# Interface mutations in a minibinder against a DinB family protein

## The starting interface

The starting design is an 88-residue minibinder that lays two helices against a DinB family protein from Planktothrix agardhii. The target sequence may represent a single domain.

Target: MTHPLIAHFQLLARYNALANQRIYSACAELTDAERKQIRPAFFKSIHNTLNHIMVGDRLWMNRFSCDEMTSTGLDTILYEDFDQLWQNRQIEDTKIEDFFQHLDEIKFD

Starting design: MSDEEDEEYIERYSKFFESFKEIIKVIKGGKLNDKDEEIFEEAEKIAKKIIKKLKKYLKKKKKKKFSLAEMALSKLLMILPKIPFLPQ

The two are predicted to dock like this:
Amino acid sequence: MTHPLIAHFQLLARYNALANQRIYSACAELTDAERKQIRPAFFKSIHNTLNHIMVGDRLWMNRFSCDEMTSTGLDTILYEDFDQLWQNRQIEDTKIEDFFQHLDEIKFD
Amino acid sequence: MSDEEDEEYIERYSKFFESFKEIIKVIKGGKLNDKDEEIFEEAEKIAKKIIKKLKKYLKKKKKKKFSLAEMALSKLLMILPKIPFLPQ
């Protein structure tokens, strides 16, 4: 029987993966120039914003998995190429989903 | 990863939230409809509450263990700006 809070995390991880697939599919319809165009936004472009989300996700996933942390600046552009960014987004979402699929109550203690 | 990096991320989250709103506008043809705007405003209120709680947890953080509350709150922060793209 799955602890109710763990089931909640599994649902949120699934929603995250679905939302990212929809967002990246829509961004793929833009040209690379449009994704990188400077806009009135703090992270300047769509491409930069998507990279910042990836940095944030890796920050929290490293904390959850107890891996040794590597220092990465919050403004780091992990992937300049959109196809690589999207491929690695999919890999990251799979890791997040797998983490919560295999999480049980013992790991919280 | 240091506590200072976590605090910096949390403090920059409101700016990230606004940047993500611009992405949604571009994808949806330049404007959010009234329903999406309402959803975004409510998500922003929830995010501000979550940020306050995460700041408290980071000040009380114990070495190398993460509470269920930290995991829940950080996951909600990652999802909140994406709500307009979630299935109905």

All structures and binding changes described here are computed, not measured.

Binder helix 1 runs from target Leu59 and Leu74, past the loop bearing target Phe42 and Phe43, to target Ala26 and Leu30. Helix 3 covers a largely nonpolar surface that includes target Phe9, Leu12, Trp60 and Phe64, and reaches target Asn16 and Asn20.

Each candidate is made from the reference, initially the starting design, and replaces it only if predicted to bind better. Target residues are labelled as such; all others belong to the binder.

## Helix 1 and the binder's loops

Candidate 1 combines Glu5Thr, Glu22Leu and Lys61Gln. Glu5 grazes target Ser71 and Leu74, Glu22 rests on target Ala41, and Lys61 has no consistent partner. Carrying these mutations, the binder is predicted to bind far worse than the reference. No reliable binding pose emerges, so contacts cannot explain the loss.

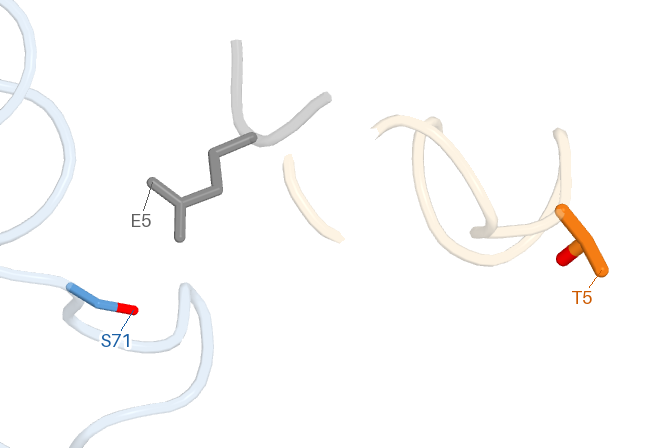
Glu5Thr beside target Ser71, overlaid on the reference pose, with the old side chain gray, the new one orange and the target blue. Here and below, any dashes link polar atoms that lie close in one sampled model; the text follows the consensus of the predictions, so the two can differ.

Candidate 2 pairs Glu8Val with Phe66His. Glu8 lies against target Leu74, and the loop residue Phe66 against target Arg63 and Phe64. Predicted binding after these mutations remains comparable. Both replacements keep their partners, and His66 adds a hydrogen bond to target Arg63, suggesting that a polar ring can serve here.

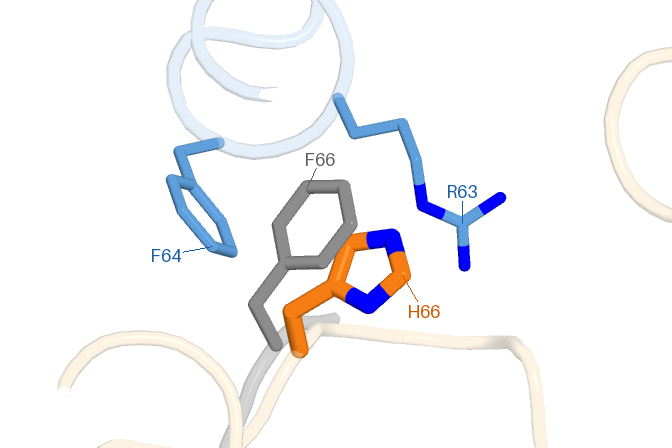
Phe66His with target Arg63 and Phe64.

Candidate 3 alters both ends of the chain with Met1Val and Leu86Asn. Met1 touches target Leu59, and Leu86 touches target Tyr15. The expected effect of this variant is to reduce binding. Val1 has no consistent contact and Asn86 only brushes target Arg22, so lost nonpolar packing at either end may be responsible.

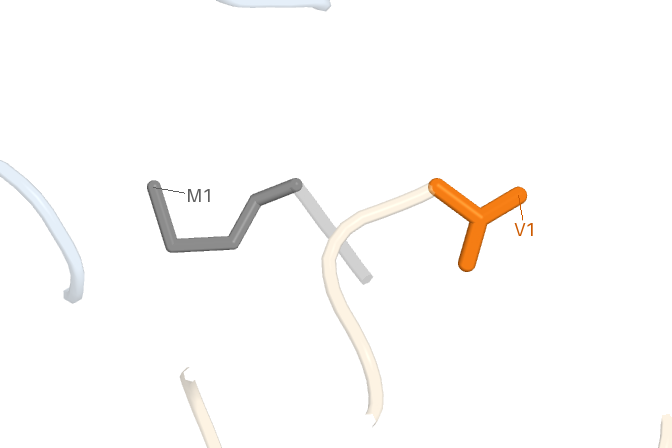
Met1Val, with the earlier binder overlaid on the new pose and no target residue near enough to draw.

Candidate 4 carries Val26Tyr, Leu68Ile and Phe85Trp. Val26 sits among target Leu30, Arg39 and Ile46. On helix 3, Leu68 meets target Leu5, Phe9 and Phe108, and Phe85 meets target Arg22 and Ile23. Engineered into the reference, these mutations loosen predicted binding. The binder cannot be placed with confidence; crowding by either larger aromatic side chain is one possible cause.

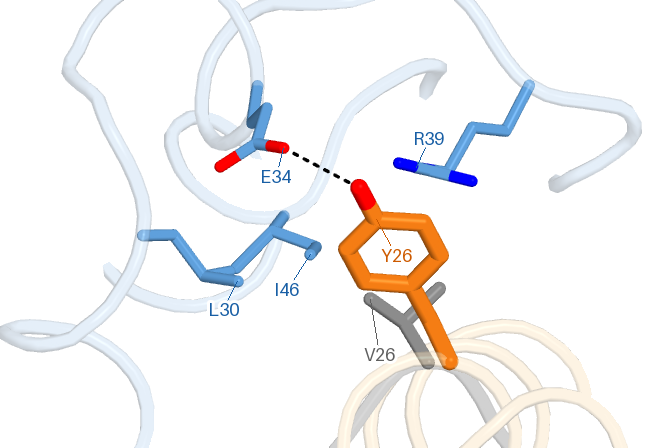
Val26Tyr with target Leu30, Glu34, Arg39 and Ile46.

Candidate 5 combines Asp6Glu, Arg12Gly and Lys65Met. Asp6 forms a salt bridge with target Arg63, Arg12 forms one with target Asp75 while touching target Phe42, and Lys65 grazes target Asp109. With these changes, the binder is expected to bind like the reference. Glu6 keeps its salt bridge, Gly12 loses contact and Met65 meets target Lys107. The Arg12 salt bridge appears dispensable.

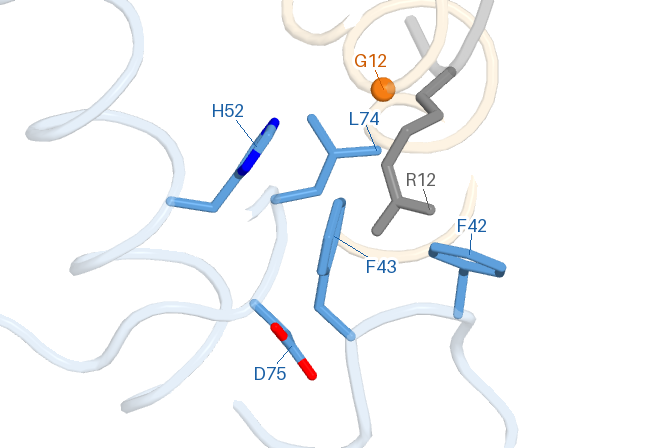
Arg12Gly with target Phe42, Phe43, His52, Leu74 and Asp75.

Candidate 6 pairs Phe20Ala with Ile27Lys. Phe20 lies against target Ile23 and Ile53, and Ile27 against target Ala26. Modelled binding deteriorates sharply. There is no dependable pose, but removing a ring from a hydrophobic patch and placing a charge beside it could each be costly.

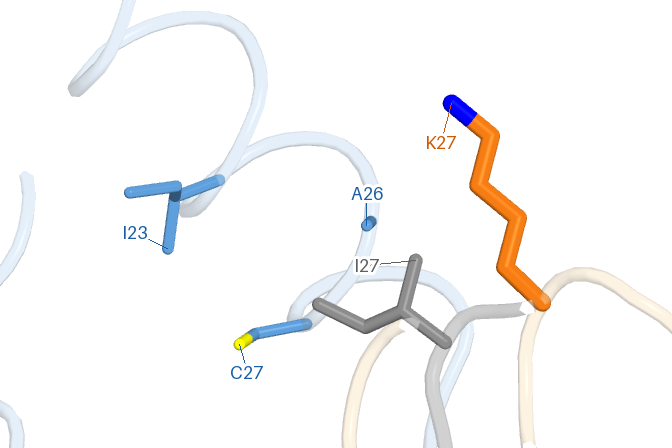
Ile27Lys with target Ile23, Ala26 and Cys27.

## Helix 3 and the target's Phe42 loop

Candidate 7 carries Lys15Val, Phe66Tyr and Lys82Leu. Lys15 touches target Phe42, and Phe66 touches target Arg63 and Phe64. Lys82 hydrogen-bonds to target Asn16 and Asn20 while lying along target Ala19 and Ile23. The variant's predicted effect is to reduce binding. Its pose is uncertain. Leucine cannot supply the hydrogen bonds of Lys82, which may contribute, although the other mutations could also matter.

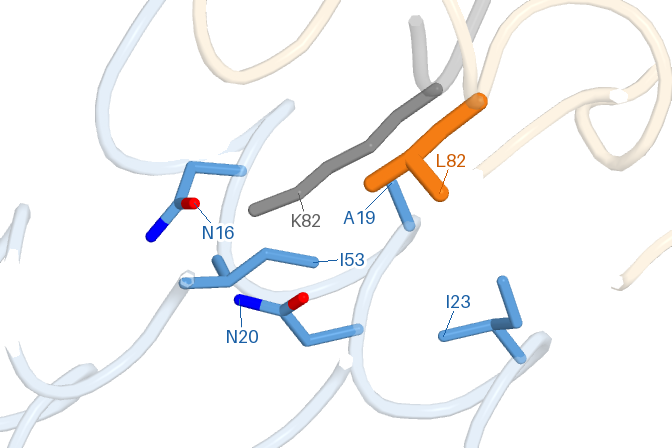
Lys82Leu with target Asn16, Ala19, Asn20, Ile23 and Ile53.

Candidate 8 pairs Met71Leu with Ala72Tyr. Met71 sits among target Phe9, Phe64, Phe99 and Phe108, and Ala72 touches target Phe9. Built into the reference, the pair preserves computed binding. Leu71 stays in the aromatic cluster, exchanging target Phe99 for target Phe100. Tyr72 reaches target His8, Phe9 and Leu12 and hydrogen-bonds to the histidine, so there seems to be spare room here.

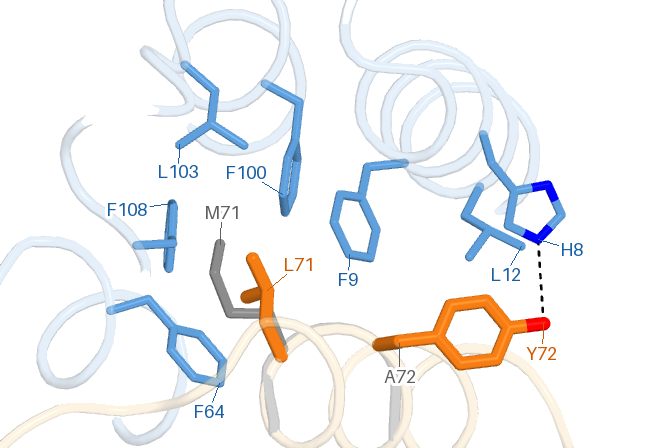
Met71Leu and Ala72Tyr with target His8, Phe9, Leu12, Phe64, Phe100 and Phe108.

Candidate 9 combines Arg12Asn, Ser19Asp and Leu68Phe. Arg12 contacts target Phe42 and Asp75, and Leu68 contacts target Leu5, Phe9 and Phe108. Ser19 hydrogen-bonds to the backbone of target Phe42 and Phe43 and touches target Thr49. Carrying all three, the binder is predicted to bind like the reference. Asp19 keeps the backbone bonds and adds a hydrogen bond to target Thr49, Asn12 disengages, and Phe68 retains the leucine's partners. The effects may be small or may cancel.

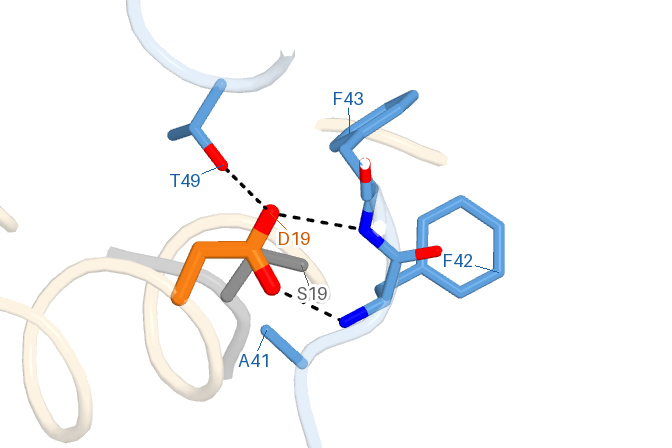
Ser19Asp with target Ala41, Phe42, Phe43 and Thr49.

Candidate 10 carries Ile23Trp, Lys61Glu and Lys82Tyr. Binder Ile23 rests on target Ile46 and Thr49, Lys61 has no regular partner, and Lys82 bonds to target Asn16 and Asn20. Computed binding after these mutations deteriorates greatly. No reliable pose is available, though bulky rings at positions 23 and 82 could plausibly keep the helices from seating.

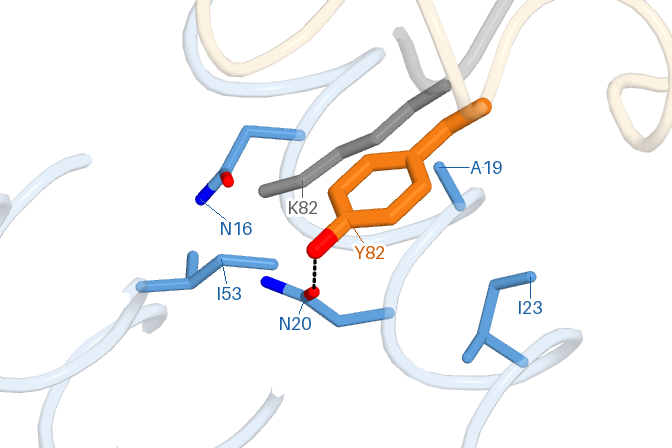
Lys82Tyr with target Asn16, Ala19, Asn20, Ile23 and Ile53.

## The ends of helix 1 and the face of helix 3

Candidate 11 pairs Asp6Leu with Ile27Val. Asp6 makes the salt bridge to target Arg63, and Ile27 touches target Ala26. What this variant does to predicted binding is improve it, and it becomes the reference. Leu6 gives up the salt bridge but lies against target Trp60 and Arg63, while Val27 still meets target Ala26. Covering the tryptophan may be worth more than the charge pair, although neither mutation is tested alone.

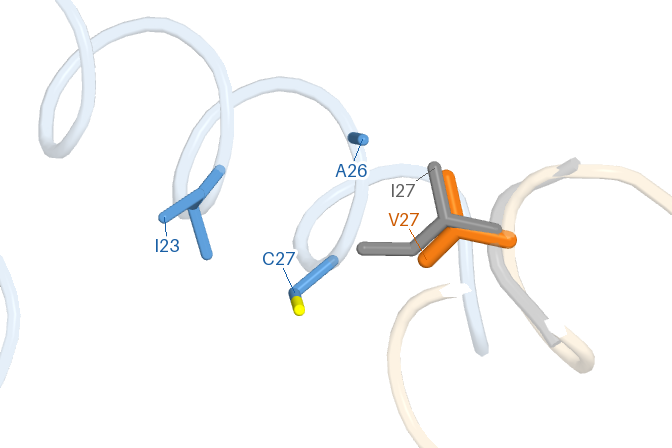
Ile27Val with target Ile23, Ala26 and Cys27.

Candidate 12 combines Met1His, Lys15Phe and Lys82His. In the new reference, Met1 contacts target Leu59, Trp60 and Arg63, and Lys15 touches target Phe42. Lys82 bonds to target Asn16 and Asn20, close to the like charge of target Arg89. Introduced together, the mutations loosen modelled binding. His1 disengages, Phe15 meets target Phe42 and Phe43, and His82 bonds only to target Asn20. Ser19 also loses its bonds to the target backbone. Any of these losses could outweigh the added aromatic contact.

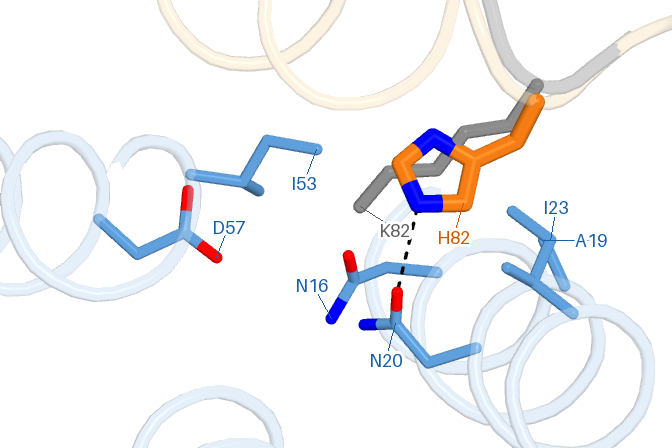
Lys82His with target Asn16, Ala19, Asn20, Ile23, Ile53 and Asp57.

Candidate 13 pairs Ser67Tyr with Ala72Leu. The loop residue Ser67 has no lasting contact, and Ala72 touches target Phe9. With this pair, the binder is expected to bind much as the reference does. Tyr67 finds no partner and Leu72 still meets only target Phe9, so the added bulk apparently contributes little.

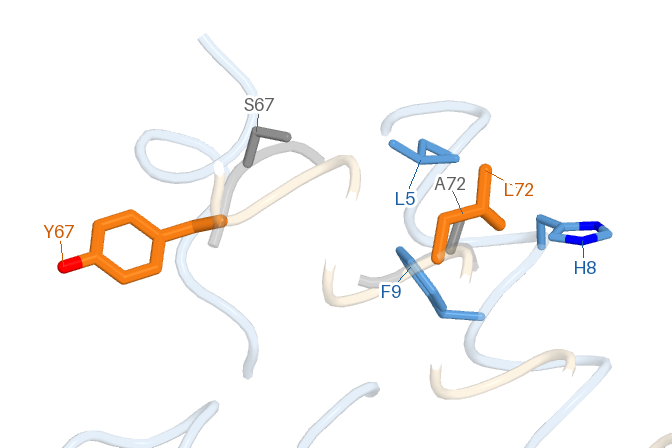
Ala72Leu and Ser67Tyr with target Leu5, His8 and Phe9.

Candidate 14 pairs Ser19Asp with Lys75Leu. Ser19 bonds to the backbone of target Phe42 and Phe43, while Lys75 lies among target Leu12, Ala13 and Phe100. Predicted binding improves greatly, and this candidate becomes the reference. Asp19 again keeps the backbone bonds and adds a hydrogen bond to target Thr49, and Leu75 settles against target Phe9, Leu12 and Phe100. A carboxylate suits backbone amides, and leucine avoids holding a charge in nonpolar surroundings. The neutral result of candidate 9 hints that Leu75 matters, but Asp19 has different companions there, so the credit cannot be divided.

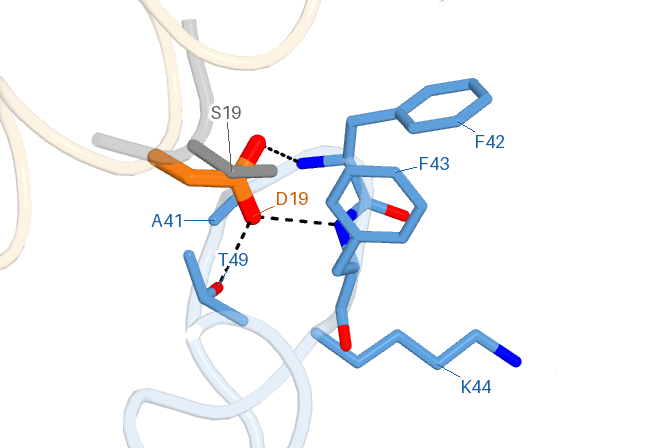
Ser19Asp with target Ala41, Phe42, Phe43, Lys44 and Thr49.

Candidate 15 carries Leu68Ser and Ile79Val. Leu68 touches target Leu5, Phe9 and Phe108, and Ile79 touches target Leu12 and Asn16. Engineered into the reference, these mutations preserve predicted binding. Ser68 retains only target Phe108, while Val79 keeps both partners. Packing at this end of helix 3 seems to bear little load.

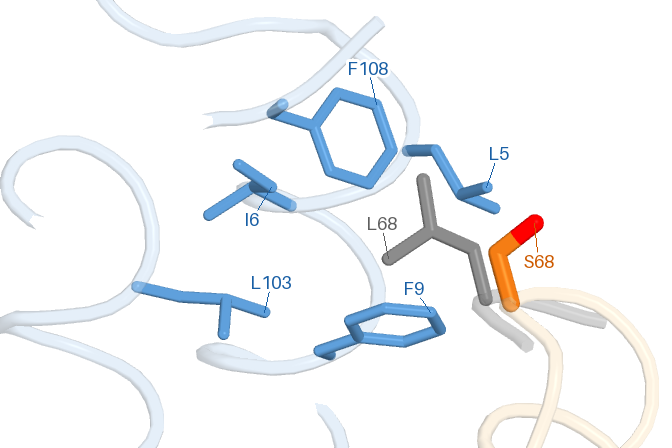
Leu68Ser with target Leu5, Ile6, Phe9, Leu103 and Phe108.

## The middle of helix 1

Candidate 16 pairs Arg12Ala with Phe16Tyr. Arg12 forms its salt bridge with target Asp75, and Phe16 lies against target Phe43, His52 and Ile53. Carrying both mutations, the binder is modelled as binding like the reference. Tyr16 keeps those partners and adds a hydrogen bond to target His52, while Ala12 makes only glancing contact. The salt bridge again appears unnecessary.

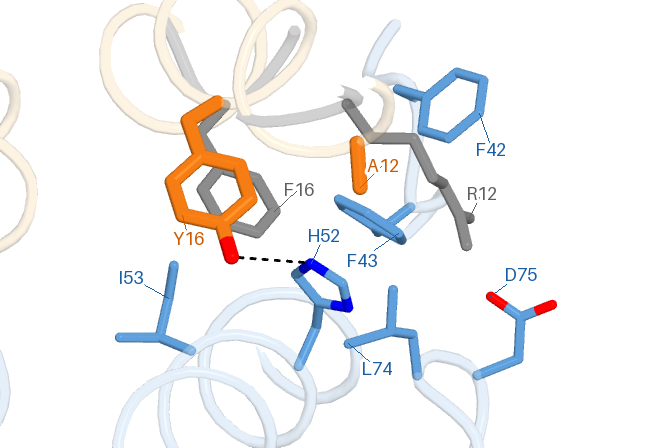
Phe16Tyr and Arg12Ala with target Phe42, Phe43, His52, Ile53, Leu74 and Asp75.

Candidate 17 combines Phe20Ile and Lys65Leu. Phe20 spans target Ile23 and Ile53, and Lys65 now rests on target Cys66. Computed binding after these mutations deteriorates. Ile20 reaches only target Ile53, and Leu65 merely brushes target Arg63. A need for a large side chain at position 20 would also fit candidate 6, although neither candidate isolates it.

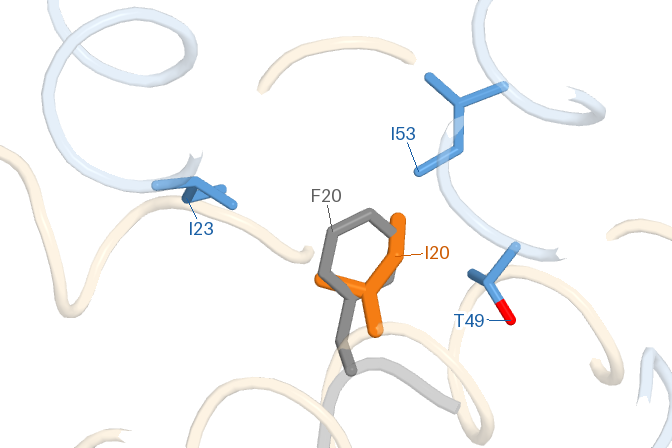
Phe20Ile with target Ile23, Thr49 and Ile53.

Candidate 18 pairs Lys15Ala with Lys65Ile. The lysines touch target Phe42 and Cys66, respectively. The expected effect, relative to the reference, is reduced binding. Ala15 still meets target Phe42, but Ile65 disengages, and Glu5, Leu6 and Glu8 lose contacts with target Leu59 or Leu74 as Met1 gains others. The contacts do not show which mutation is responsible.

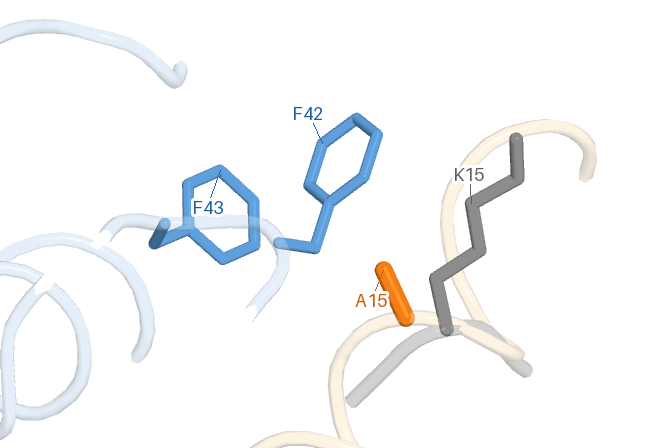
Lys15Ala with target Phe42 and Phe43.

Candidate 19 carries Phe16Thr, Ala72Glu and Ile79Val. Phe16 touches target Phe43, His52 and Ile53, Ala72 touches target Phe9, and Ile79 touches target Leu12 and Asn16. Built into the reference, the mutations tighten predicted binding and are kept. Glu72 adds a hydrogen bond to target His8, whereas Thr16 retains only target Ile53 and Val79 only target Asn16. Elsewhere, Tyr9, Leu75 and Lys82 gain packing with target His52, Ala13 and Asn20, respectively. The helices may settle differently, but the cause is unresolved: Val79 and a bond to target His8 each also occur in neutral candidates.

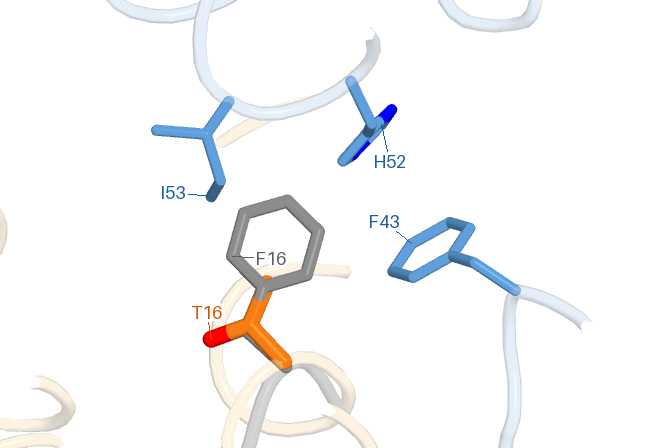
Phe16Thr with target Phe43, His52 and Ile53.

## The whole interface

Candidate 19 is the best design overall, carrying Asp6Leu, Phe16Thr, Ser19Asp, Ile27Val, Ala72Glu, Lys75Leu and Ile79Val. It is predicted to bind far better than the starting design, with a confidently modelled interface.

Final design: MSDEELEEYIERYSKTFEDFKEIIKVVKGGKLNDKDEEIFEEAEKIAKKIIKKLKKYLKKKKKKKFSLAEMELSLLLMVLPKIPFLPQ

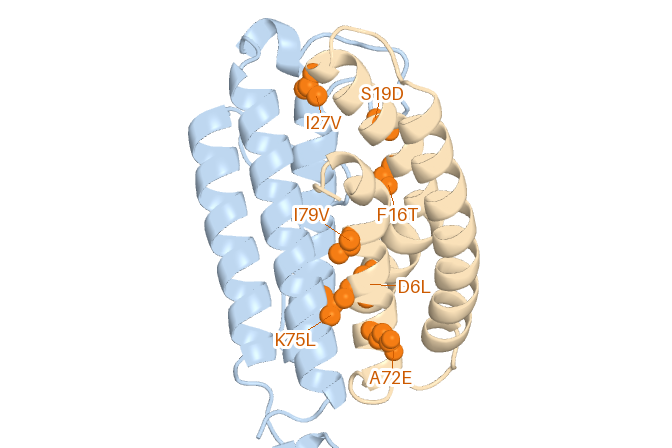
The final complex, with the target pale blue, the binder pale orange and side chains that differ from the start as orange spheres.

The predictions favor a nonpolar binding face with a few well-placed polar groups, although each positional preference is inferred from mutations made in combination. On helix 1, they favor leucine at position 6 against target Trp60, phenylalanine at 20 across target Ile23 and Ile53, and aliphatic side chains at 23, 26 and 27. On helix 3, they favor methionine or leucine at 71 and leucine at 75, facing the aromatic cluster around target Phe9. The preferred polar anchors are Asp19, bonded to target Thr49 and the backbone of target Phe42 and Phe43, and Lys82, bonded to target Asn16 and Asn20.

Positions 12, 16, 68 and 72 accept varied side chains, and the best combination has Thr16 and Glu72 alongside Val79. The predictions argue against replacing Lys82, shrinking Phe20, placing large rings at 23 or 26, or adding a charge at 27. Candidates that replace Met1, Lys15 or Leu86 also fare worse, as do those with leucine or isoleucine at 65. An extra hydrogen bond or salt bridge does not reliably improve predicted binding to this target.